Designing a minibinder against a bacterial SOS response associated peptidase

The target is a bacterial SOS response associated peptidase (SRAP): MCGGIEYQGEKIYFPNPQARLPVRLRSGDVTWVTWGNRKQEANSNFPNGGWARLNSIYAGKWKPWHPRPVLIAADQFMEKDRDGQSHWIPLDSSMVIQGLLAERKNTQRVYVVTINTPPEYAWIHDRWPRLVRLKQ

The starting minibinder is: MIPELTFMEIMLDMMEMMVLAGQIDLEEVDDFMERYGVDDPEEERKLEEFKRRVRRELRRRRQ

Co-folded model of the target and the binder:
Amino acid sequence: MCGGIEYQGEKIYFPNPQARLPVRLRSGDVTWVTWGNRKQEANSNFPNGGWARLNSIYAGKWKPWHPRPVLIAADQFMEKDRDGQSHWIPLDSSMVIQGLLAERKNTQRVYVVTINTPPEYAWIHDRWPRLVRLKQ
Amino acid sequence: MIPELTFMEIMLDMMEMMVLAGQIDLEEVDDFMERYGVDDPEEERKLEEFKRRVRRELRRRRQ
């Protein structure tokens, strides 16, 4: 699963308790939102983890958190293979990562939307961030 | 292989499936699109057509 992103020269590793992701507004500006809900937080208001499978979203499993689609800005994302080796995948300027914004008790957390890995990258990991190309 | 979409198209594509799955309703779609800053007649027209299409599909599925 996606373990980090790079945005404007800064690498953000999702296990870091302070990890926030740049959620891209329509204007192109970003707002920073806490990534997911780590098990160590013991926060019962949000699903554990930081990823949302596309098919779980379409199956209605996120209803209690009033889910909303968002876009995550990134210049690269990182995936670890089964040997623990990090692979940084560059994204061109039109590419963004699909996110899901979850809400509970006036707080928000962002989850990376995931799909099954495309065949050309399946040797790294079987789960991949959902990438979307934004028309300028 | 990844199609280019406008911001609105990306949002509505995902929200359509979420409405059909019962996770959000069309009032929530309106609230979300307002916060995204829908700001021209073309986009307003697309949002209204989206809502009409989704209402039609919801009626069909109630059988």
């Amino acid at each position: 699963m996606c373990g980090g992103i790079e945005y404007q020269g800064e690498k953000i590793y999702f296990p870091n308790p302070q990890a926030r992701l740049p959620v891209r507004l329509r204007s192109g500006d970003v707002t920073w939102v806490t990534w997911g809900n780590r098990k160590q937080e013991a926060n019962s208001n949000f699903p554990n983890g930081g990823w949302a499978r596309l098919n779980s979203i379409y199956a209605g499993k996120w209803k209690p958190w009033h889910p909303r689609p968002v876009l995550i800005a990134a210049d690269q994302f990182m995936e670890k293979d089964r040997d623990g080796q990090s692979h940084w995948i560059p994204l061109d300027s039109s590419m963004v990562i699909q996110g899901l914004l979850a809400e509970r008790k006036n707080t928000q957390r962002v989850y990376v939307v995931t799909i099954n890995t495309p065949p050309e990258y399946a040797w790294i990991h079987d789960r991949w961030p959902r990438l979307v190309r934004l028309k300028q | 292989m990844i199609p280019e979409l406008t911001f609105m198209e990306i949002m509505l594509d995902m929200m359509e499936m979420m409405v059909l799955a019962g996770q959000i309703d069309l009032e929530e779609v309106d609230d979300f699109m307002e916060r995204y800053g829908v700001d021209d007649p073309e986009e307003e027209r697309k949002l209204e057509e989206f809502k009409r299409r989704v209402r039609r599909e919801l009626r069909r599925r109630r059988q």

None of these binders has been made or tested, and all structures and binding effects are computed predictions.

The first variant combines I2F, E4K and I10F. At the start, binder I2 packs against target M95, V132 and R133, E4 against R133 and K135, and I10 against L71, V132 and L134. Together the substitutions are expected to reduce affinity sharply, and no reliable pose emerges. Lysine may be repelled by its basic neighbors, or the rings may be too bulky. The starting design remains the reference, which changes only when a variant improves on it.

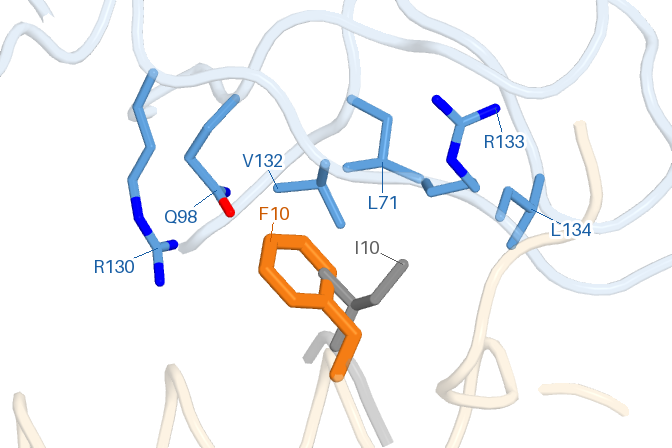
I10F laid onto the starting pose near target L71, V132 and L134, with the old side chain gray, the new one orange and target residues blue. Only one of the repeated predictions is pictured each time, with dashes for its possible hydrogen bonds; the text goes by what most predictions agree on, which may be fewer bonds.

Next come Q23A, D39K and R61L. Binder Q23 hydrogen bonds to the backbone of target I57, W62 and K63, while D39 and R61 have no steady contact. Affinity is expected to fall steeply. Alanine gives up those bonds, and the new K39 grazes target R26, where a positive charge may be unwelcome.

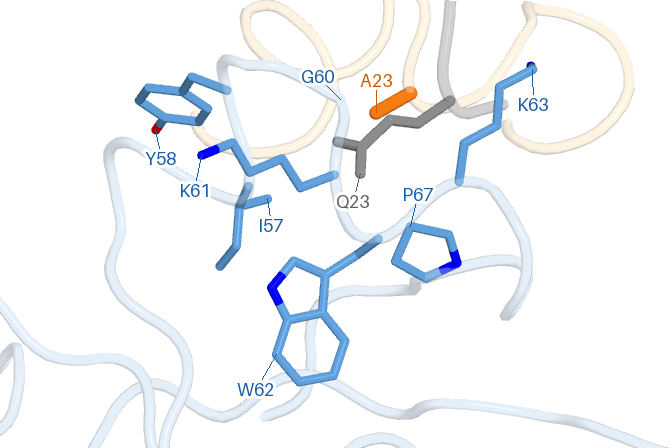
Q23A beside target I57, W62 and K63.

In the variant with M18I, E28D and E43A, the outgoing M18 lies on target I57, P67 and P69, E28 brushes H66, and E43 forms a salt bridge with R26. The set is expected to reduce affinity. Isoleucine keeps methionine's partners and adds target R68, but alanine cannot pair with R26, a plausible source of the loss.

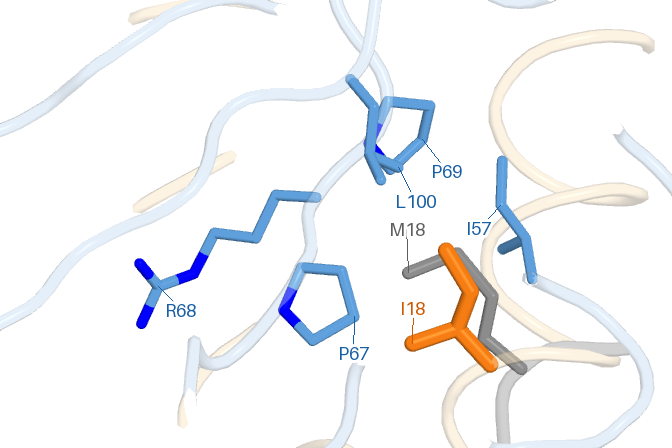
M18I among target I57, P67, R68 and P69.

M18Q, E28N and E43W change the same positions, with the same original contacts. A large reduction in affinity is expected, and the binder's placement becomes uncertain. Burying an amide among nonpolar residues while removing the salt bridge could explain this.

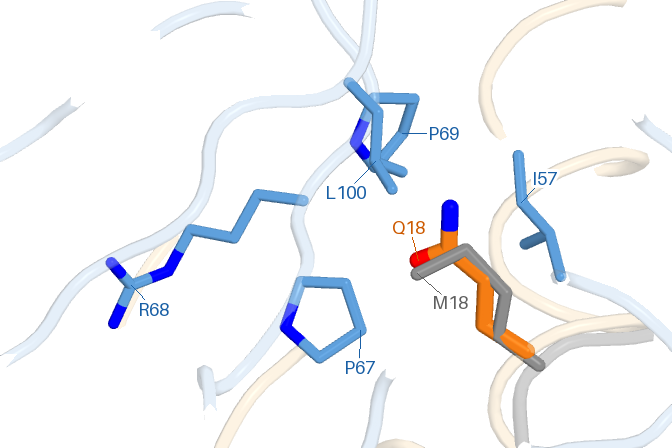
M18Q laid onto the starting pose near target I57, P67 and P69.

Another variant carries F7G, I10T and Y36L. Binder F7 rests on target R26 and L71, I10 sits beside it, and Y36 hydrogen bonds to the backbone of target P69. Expected affinity drops heavily, with no dependable pose. Glycine and threonine probably leave too little hydrophobic surface over target L71, and glycine tends to destabilize helices.

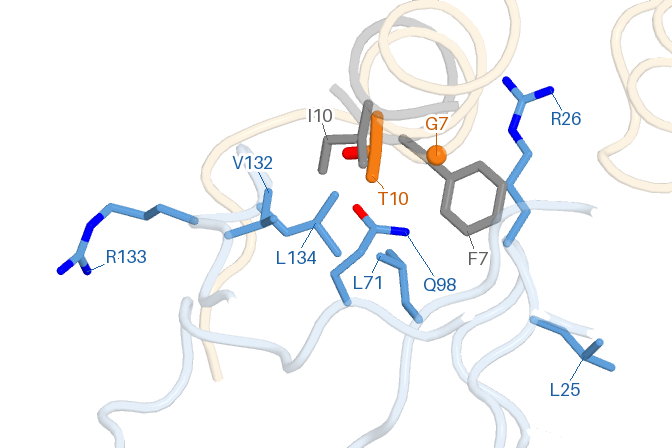
F7G and I10T laid onto the starting pose near target R26, L71 and L134.

E4Q, L5I and E43L follow. Binder E4 packs on target R133 and K135, L5 makes backbone hydrogen bonds to them, and E43 pairs with R26. This combination is expected to reduce affinity greatly and yields no convincing complex. It removes negative charges next to basic target residues, which likely costs attraction.

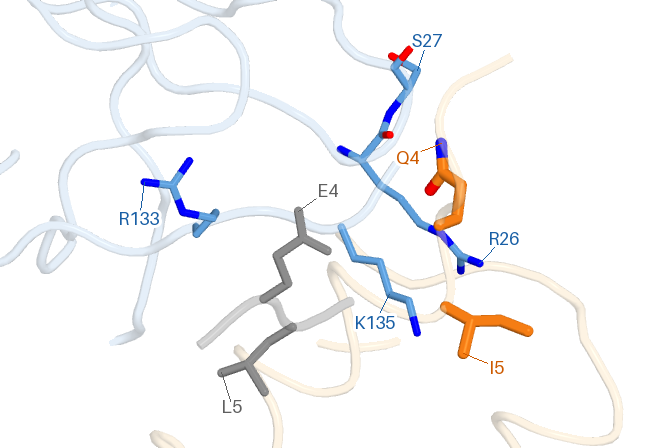
E4Q and L5I laid onto the starting pose beside target R133 and K135.

With I2E, M15S and M17D, the residues replaced are I2, against target M95, V132 and R133, M15, on P69, and M17, on Y58. Affinity is expected to be much lower. Binder D17 hydrogen bonds to target Y58, but E2 and S15 only skim their neighbors. Lost packing may matter, as may the modest helix propensity of serine and aspartate.

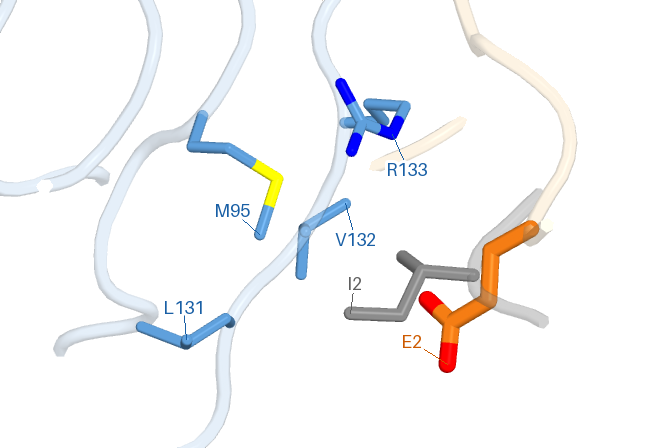
I2E near target M95, V132 and R133.

The next variant joins L5K, Q23A and E57K. Binder L5 bonds through its backbone to target R133 and K135, Q23 bonds to the backbone around K63, and E57 has no steady partner. These substitutions are expected to enhance affinity, and all are carried into the new reference. Lysine keeps the backbone bonds at position 5, and binder M18 and A21 now pack on target Y58. The source of the gain is unclear, but the glutamine's bonds appear dispensable, pointing to D39K or R61L in the earlier Q23A variant.

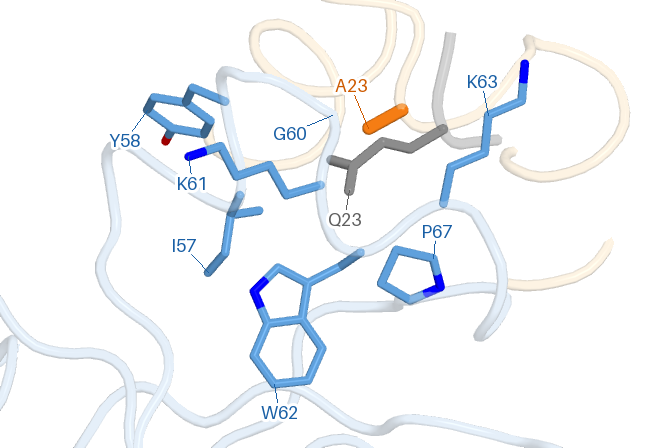
Q23A near target I57, G60, K63 and P67.

M8S, M17E and M18L are tried on this reference. Binder M8 has no steady contact, M17 touches target Y58, and M18 touches I57, Y58 and P67. Affinity is expected to stay about the same, so they are not kept. Glutamate hydrogen bonds to target Y58 and forms a salt bridge with R130, while leucine packs on P67 and L100. These gains may be offset elsewhere, as binder R35 loses a salt bridge to target E103.

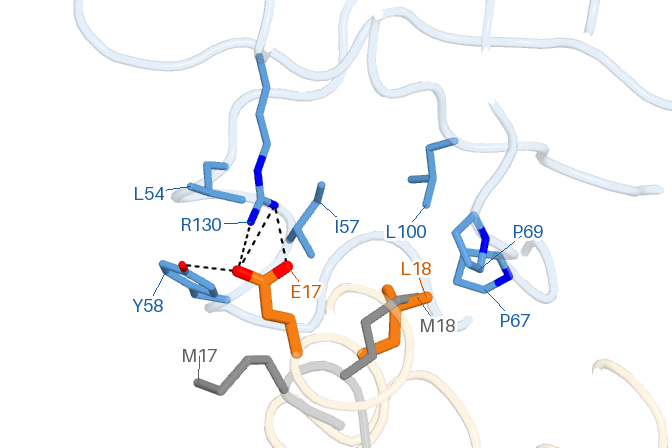
M17E and M18L with target Y58, P67, L100 and R130.

Then come M11Q, M17L and Y36V. Binder M11 covers target P69 and L71, M17 meets Y58, and Y36 packs on R68 and bonds to P69. The expected result is a severe reduction in affinity. Leucine stays on target Y58 and valine shifts to R26. Glutamine bonds to the P69 backbone but leaves L71, suggesting that a hydrogen bond is a poor trade for nonpolar contact here.

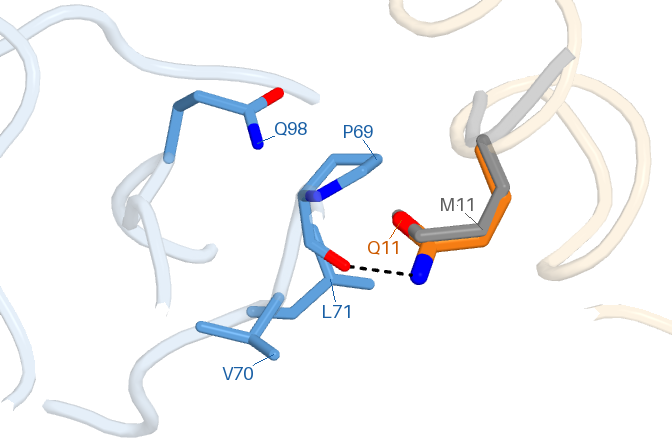
M11Q beside target P69, V70 and L71.

E4Q, K5L and M18Q alter the binder residues lying along target R133 and K135 and the methionine on I57, Y58 and P67. They are expected to reduce affinity substantially. Positions 4 and 5 keep their contacts, while Q18 bonds to the backbone of target P67, which binder I24 and F32 no longer touch. The polar residue at 18 and the missing charge at 4 are both suspects.

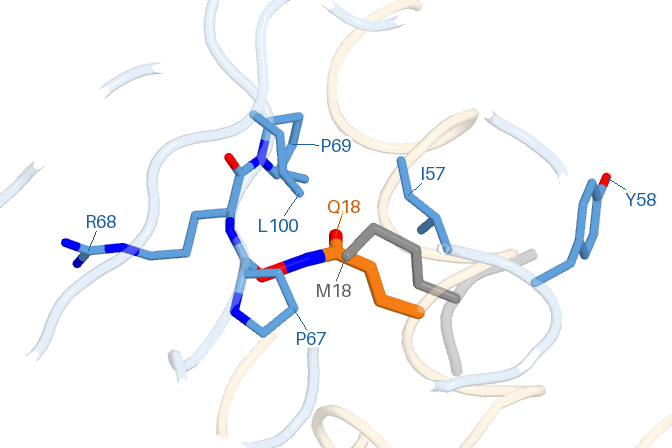
M18Q near target I57, Y58 and P67.

A further variant has E4Y, T6I and E28T. Binder E4 lies against target R133 and K135, T6 lightly touches L134 and K135, and E28 brushes H66. Affinity is expected to decline sharply, and the pose cannot be trusted. Removing acidic residues from a binder facing a basic surface is again a possible cause.

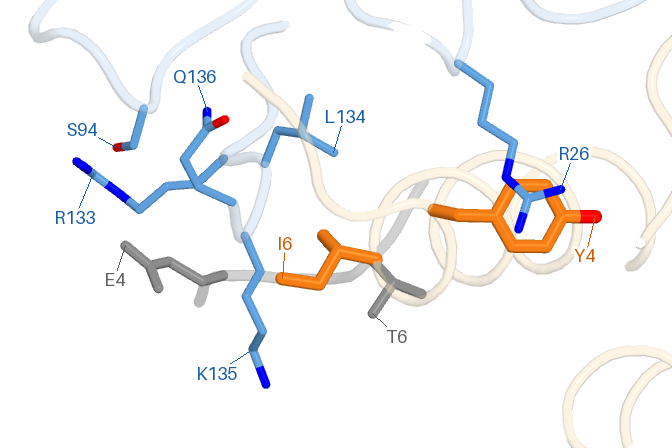
E4Y and T6I laid onto the reference pose near target R133, L134 and K135.

F7M, G22A and I24H replace the binder's phenylalanine on target R26 and L71, a glycine grazing K63, and an isoleucine on P67. A large fall in affinity is expected. Yet methionine also reaches target R24, L25 and L134, and both other new residues make hydrogen bonds. The contacts do not explain the result, though the loop may need glycine's flexibility.

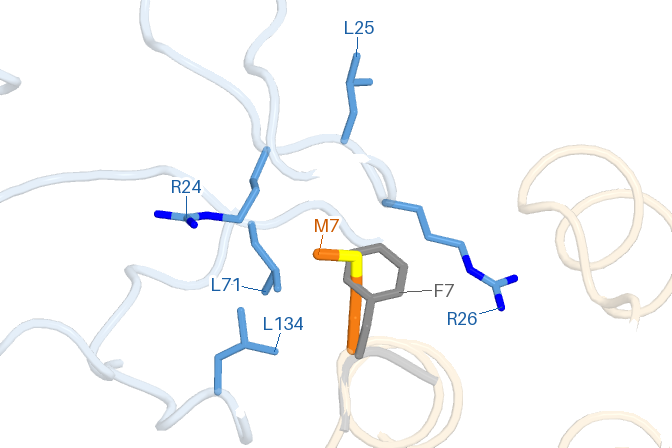
F7M among target R24, L25, R26, L71 and L134.

I2E, Y36N and E44M are tried together. In the reference, binder I2 packs on target L131, V132 and R133, Y36 engages R68 and P69, and E44 has no steady contact. The variant is expected to enhance affinity and becomes the reference. Binder E2 only grazes target R133, N36 makes a backbone hydrogen bond to R26, and M44 stays off the interface. Binder M11, M14 and M18 gain target V70, V113 and P69 respectively, so the first helix may sit better. Since I2E is tolerated here, M15S or M17D more likely caused the earlier loss.

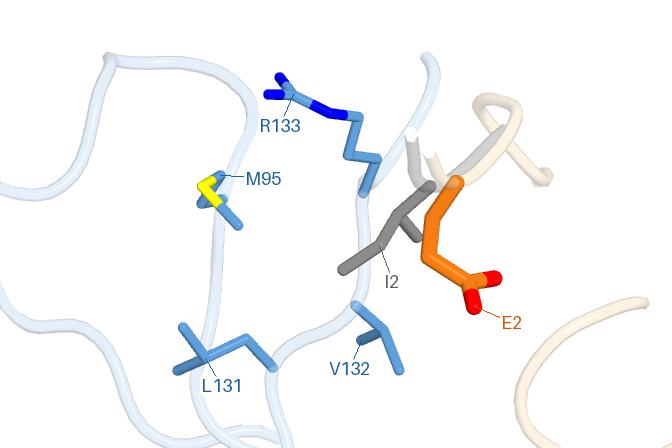
I2E beside target L131, V132 and R133.

The next substitutions are E2D, F7I and F32E. Binder E2 skims target R133, F7 rests on R26 and L71, and F32 on R68 and P69. Expected affinity is far lower. Isoleucine retains its partners and E32 forms a salt bridge with target R68, but binder M11 loses P69, V70 and L71. The aromatic rings may help hold that methionine in place.

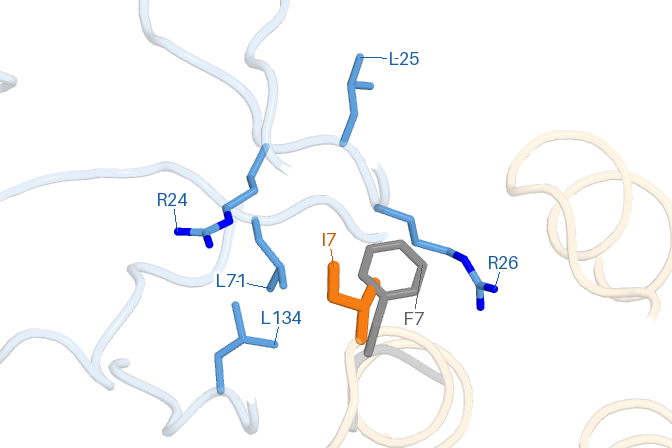
F7I near target R26, L71 and L134.

K5L, A23Q and N36Y restore starting residues. Binder K5 bonds to target R133 and K135, A23 packs on K63, and N36 bonds to R26. The reversal is expected to reduce affinity. Glutamine and tyrosine regain bonds to the backbone of target W62 and P69, but binder M14 loses V113 and I24 loses P67. The larger side chains may disturb packing nearby.

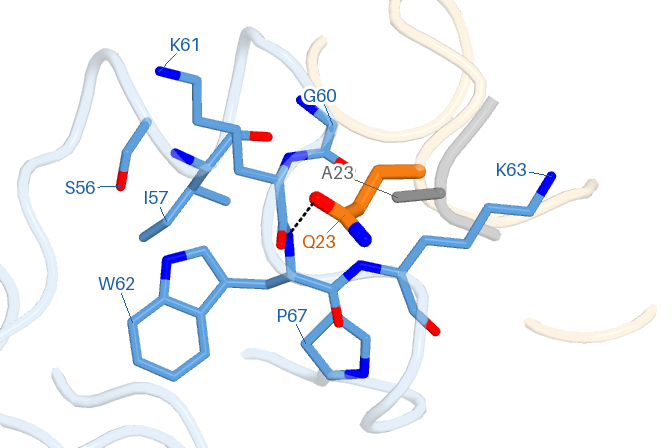
A23Q beside target G60, W62, K63 and P67.

Another variant combines M11E, G37N and V38I. Binder M11 spans target P69, V70 and L71, G37 makes a backbone bond to R26, and V38 brushes that arginine. This is expected to reduce affinity strongly. Glutamate abandons the nonpolar patch for a salt bridge with target R26, and isoleucine packs on R26 while asparagine loses the bond. As with M11Q, uncovering the patch is a likely cost.

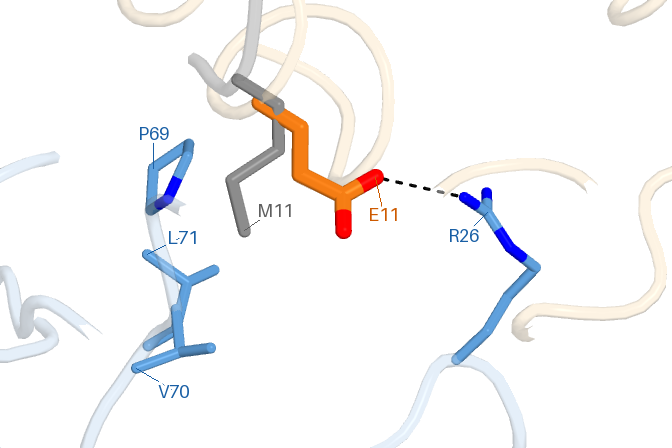
M11E with target R26, P69, V70 and L71.

In T6L, I10V and F32Y, the outgoing T6 grazes target L134 and K135, I10 packs on V132 and L134, and F32 on R68 and P69. Affinity is expected to suffer badly. Leucine packs more closely and tyrosine bonds to the target P69 backbone, but valine loses V132, and binder E4 and K5 lose their hold on R133. The binder's N-terminal segment appears to be displaced.

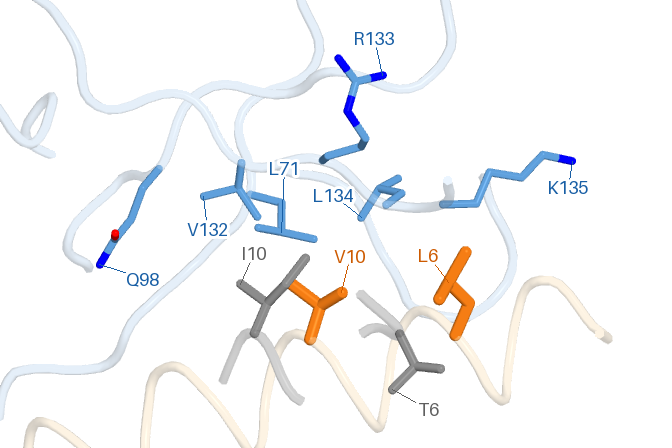
T6L and I10V near target V132, L134 and K135.

M17F, F32L and R35Y replace binder residues on target Y58, on R68 and P69, and close to the like-charged R68, respectively. A reduction in affinity is expected. Phenylalanine stays on target Y58 and tyrosine packs on R68, V70 and L101, but leucine misses P69. Relieving the repulsion may not make up for losing the ring at 32.

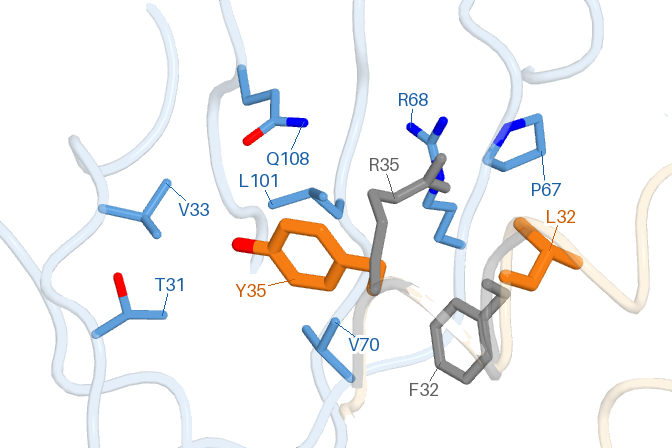
F32L and R35Y near target R68, V70 and L101, with the reference laid onto the new pose.

The best design carries I2E, L5K, Q23A, Y36N, E44M and E57K. It has a confidently modelled interface and is expected to enhance affinity greatly over the start.

Its sequence is: MEPEKTFMEIMLDMMEMMVLAGAIDLEEVDDFMERNGVDDPEEMRKLEEFKRRVRRKLRRRRQ

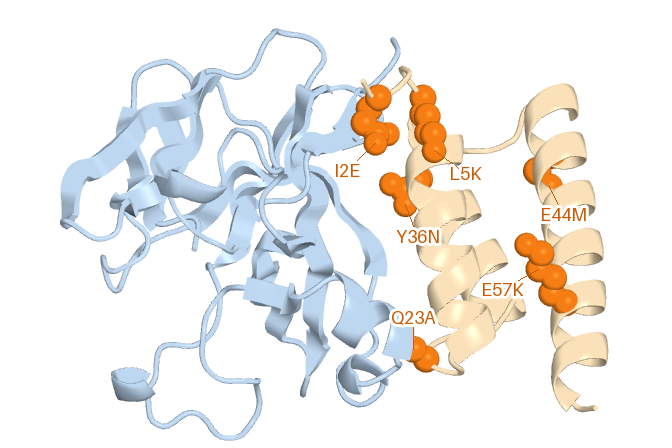
The final complex, with the target pale blue, the binder pale orange and side chains that differ from the start as orange spheres.

Because substitutions always came in groups, the lessons for individual positions are inferences. The predictions favor a hydrophobic face on the binder's first helix: F7 on target R26 and L71, I10 on V132 and L134, M11 across P69 to L71, and M18 on I57, P67 and P69, where leucine also seems tolerable. Binder M14, never varied, sits among target I57, Y58, P69, Q98 and V113. From the second helix, F32 covers target R68 and P69.

Around that core, the predictions favor acidic residues at binder positions 4, 28 and 43, facing target R133 and K135, R68, and R26 respectively. They also favor backbone hydrogen bonds from positions 5, 36 and 37, with room for a small residue at 23. They disfavor polar residues at 11 and 18, shrinking the side chain at 10, and replacing either phenylalanine, even when the change brings a new hydrogen bond or salt bridge.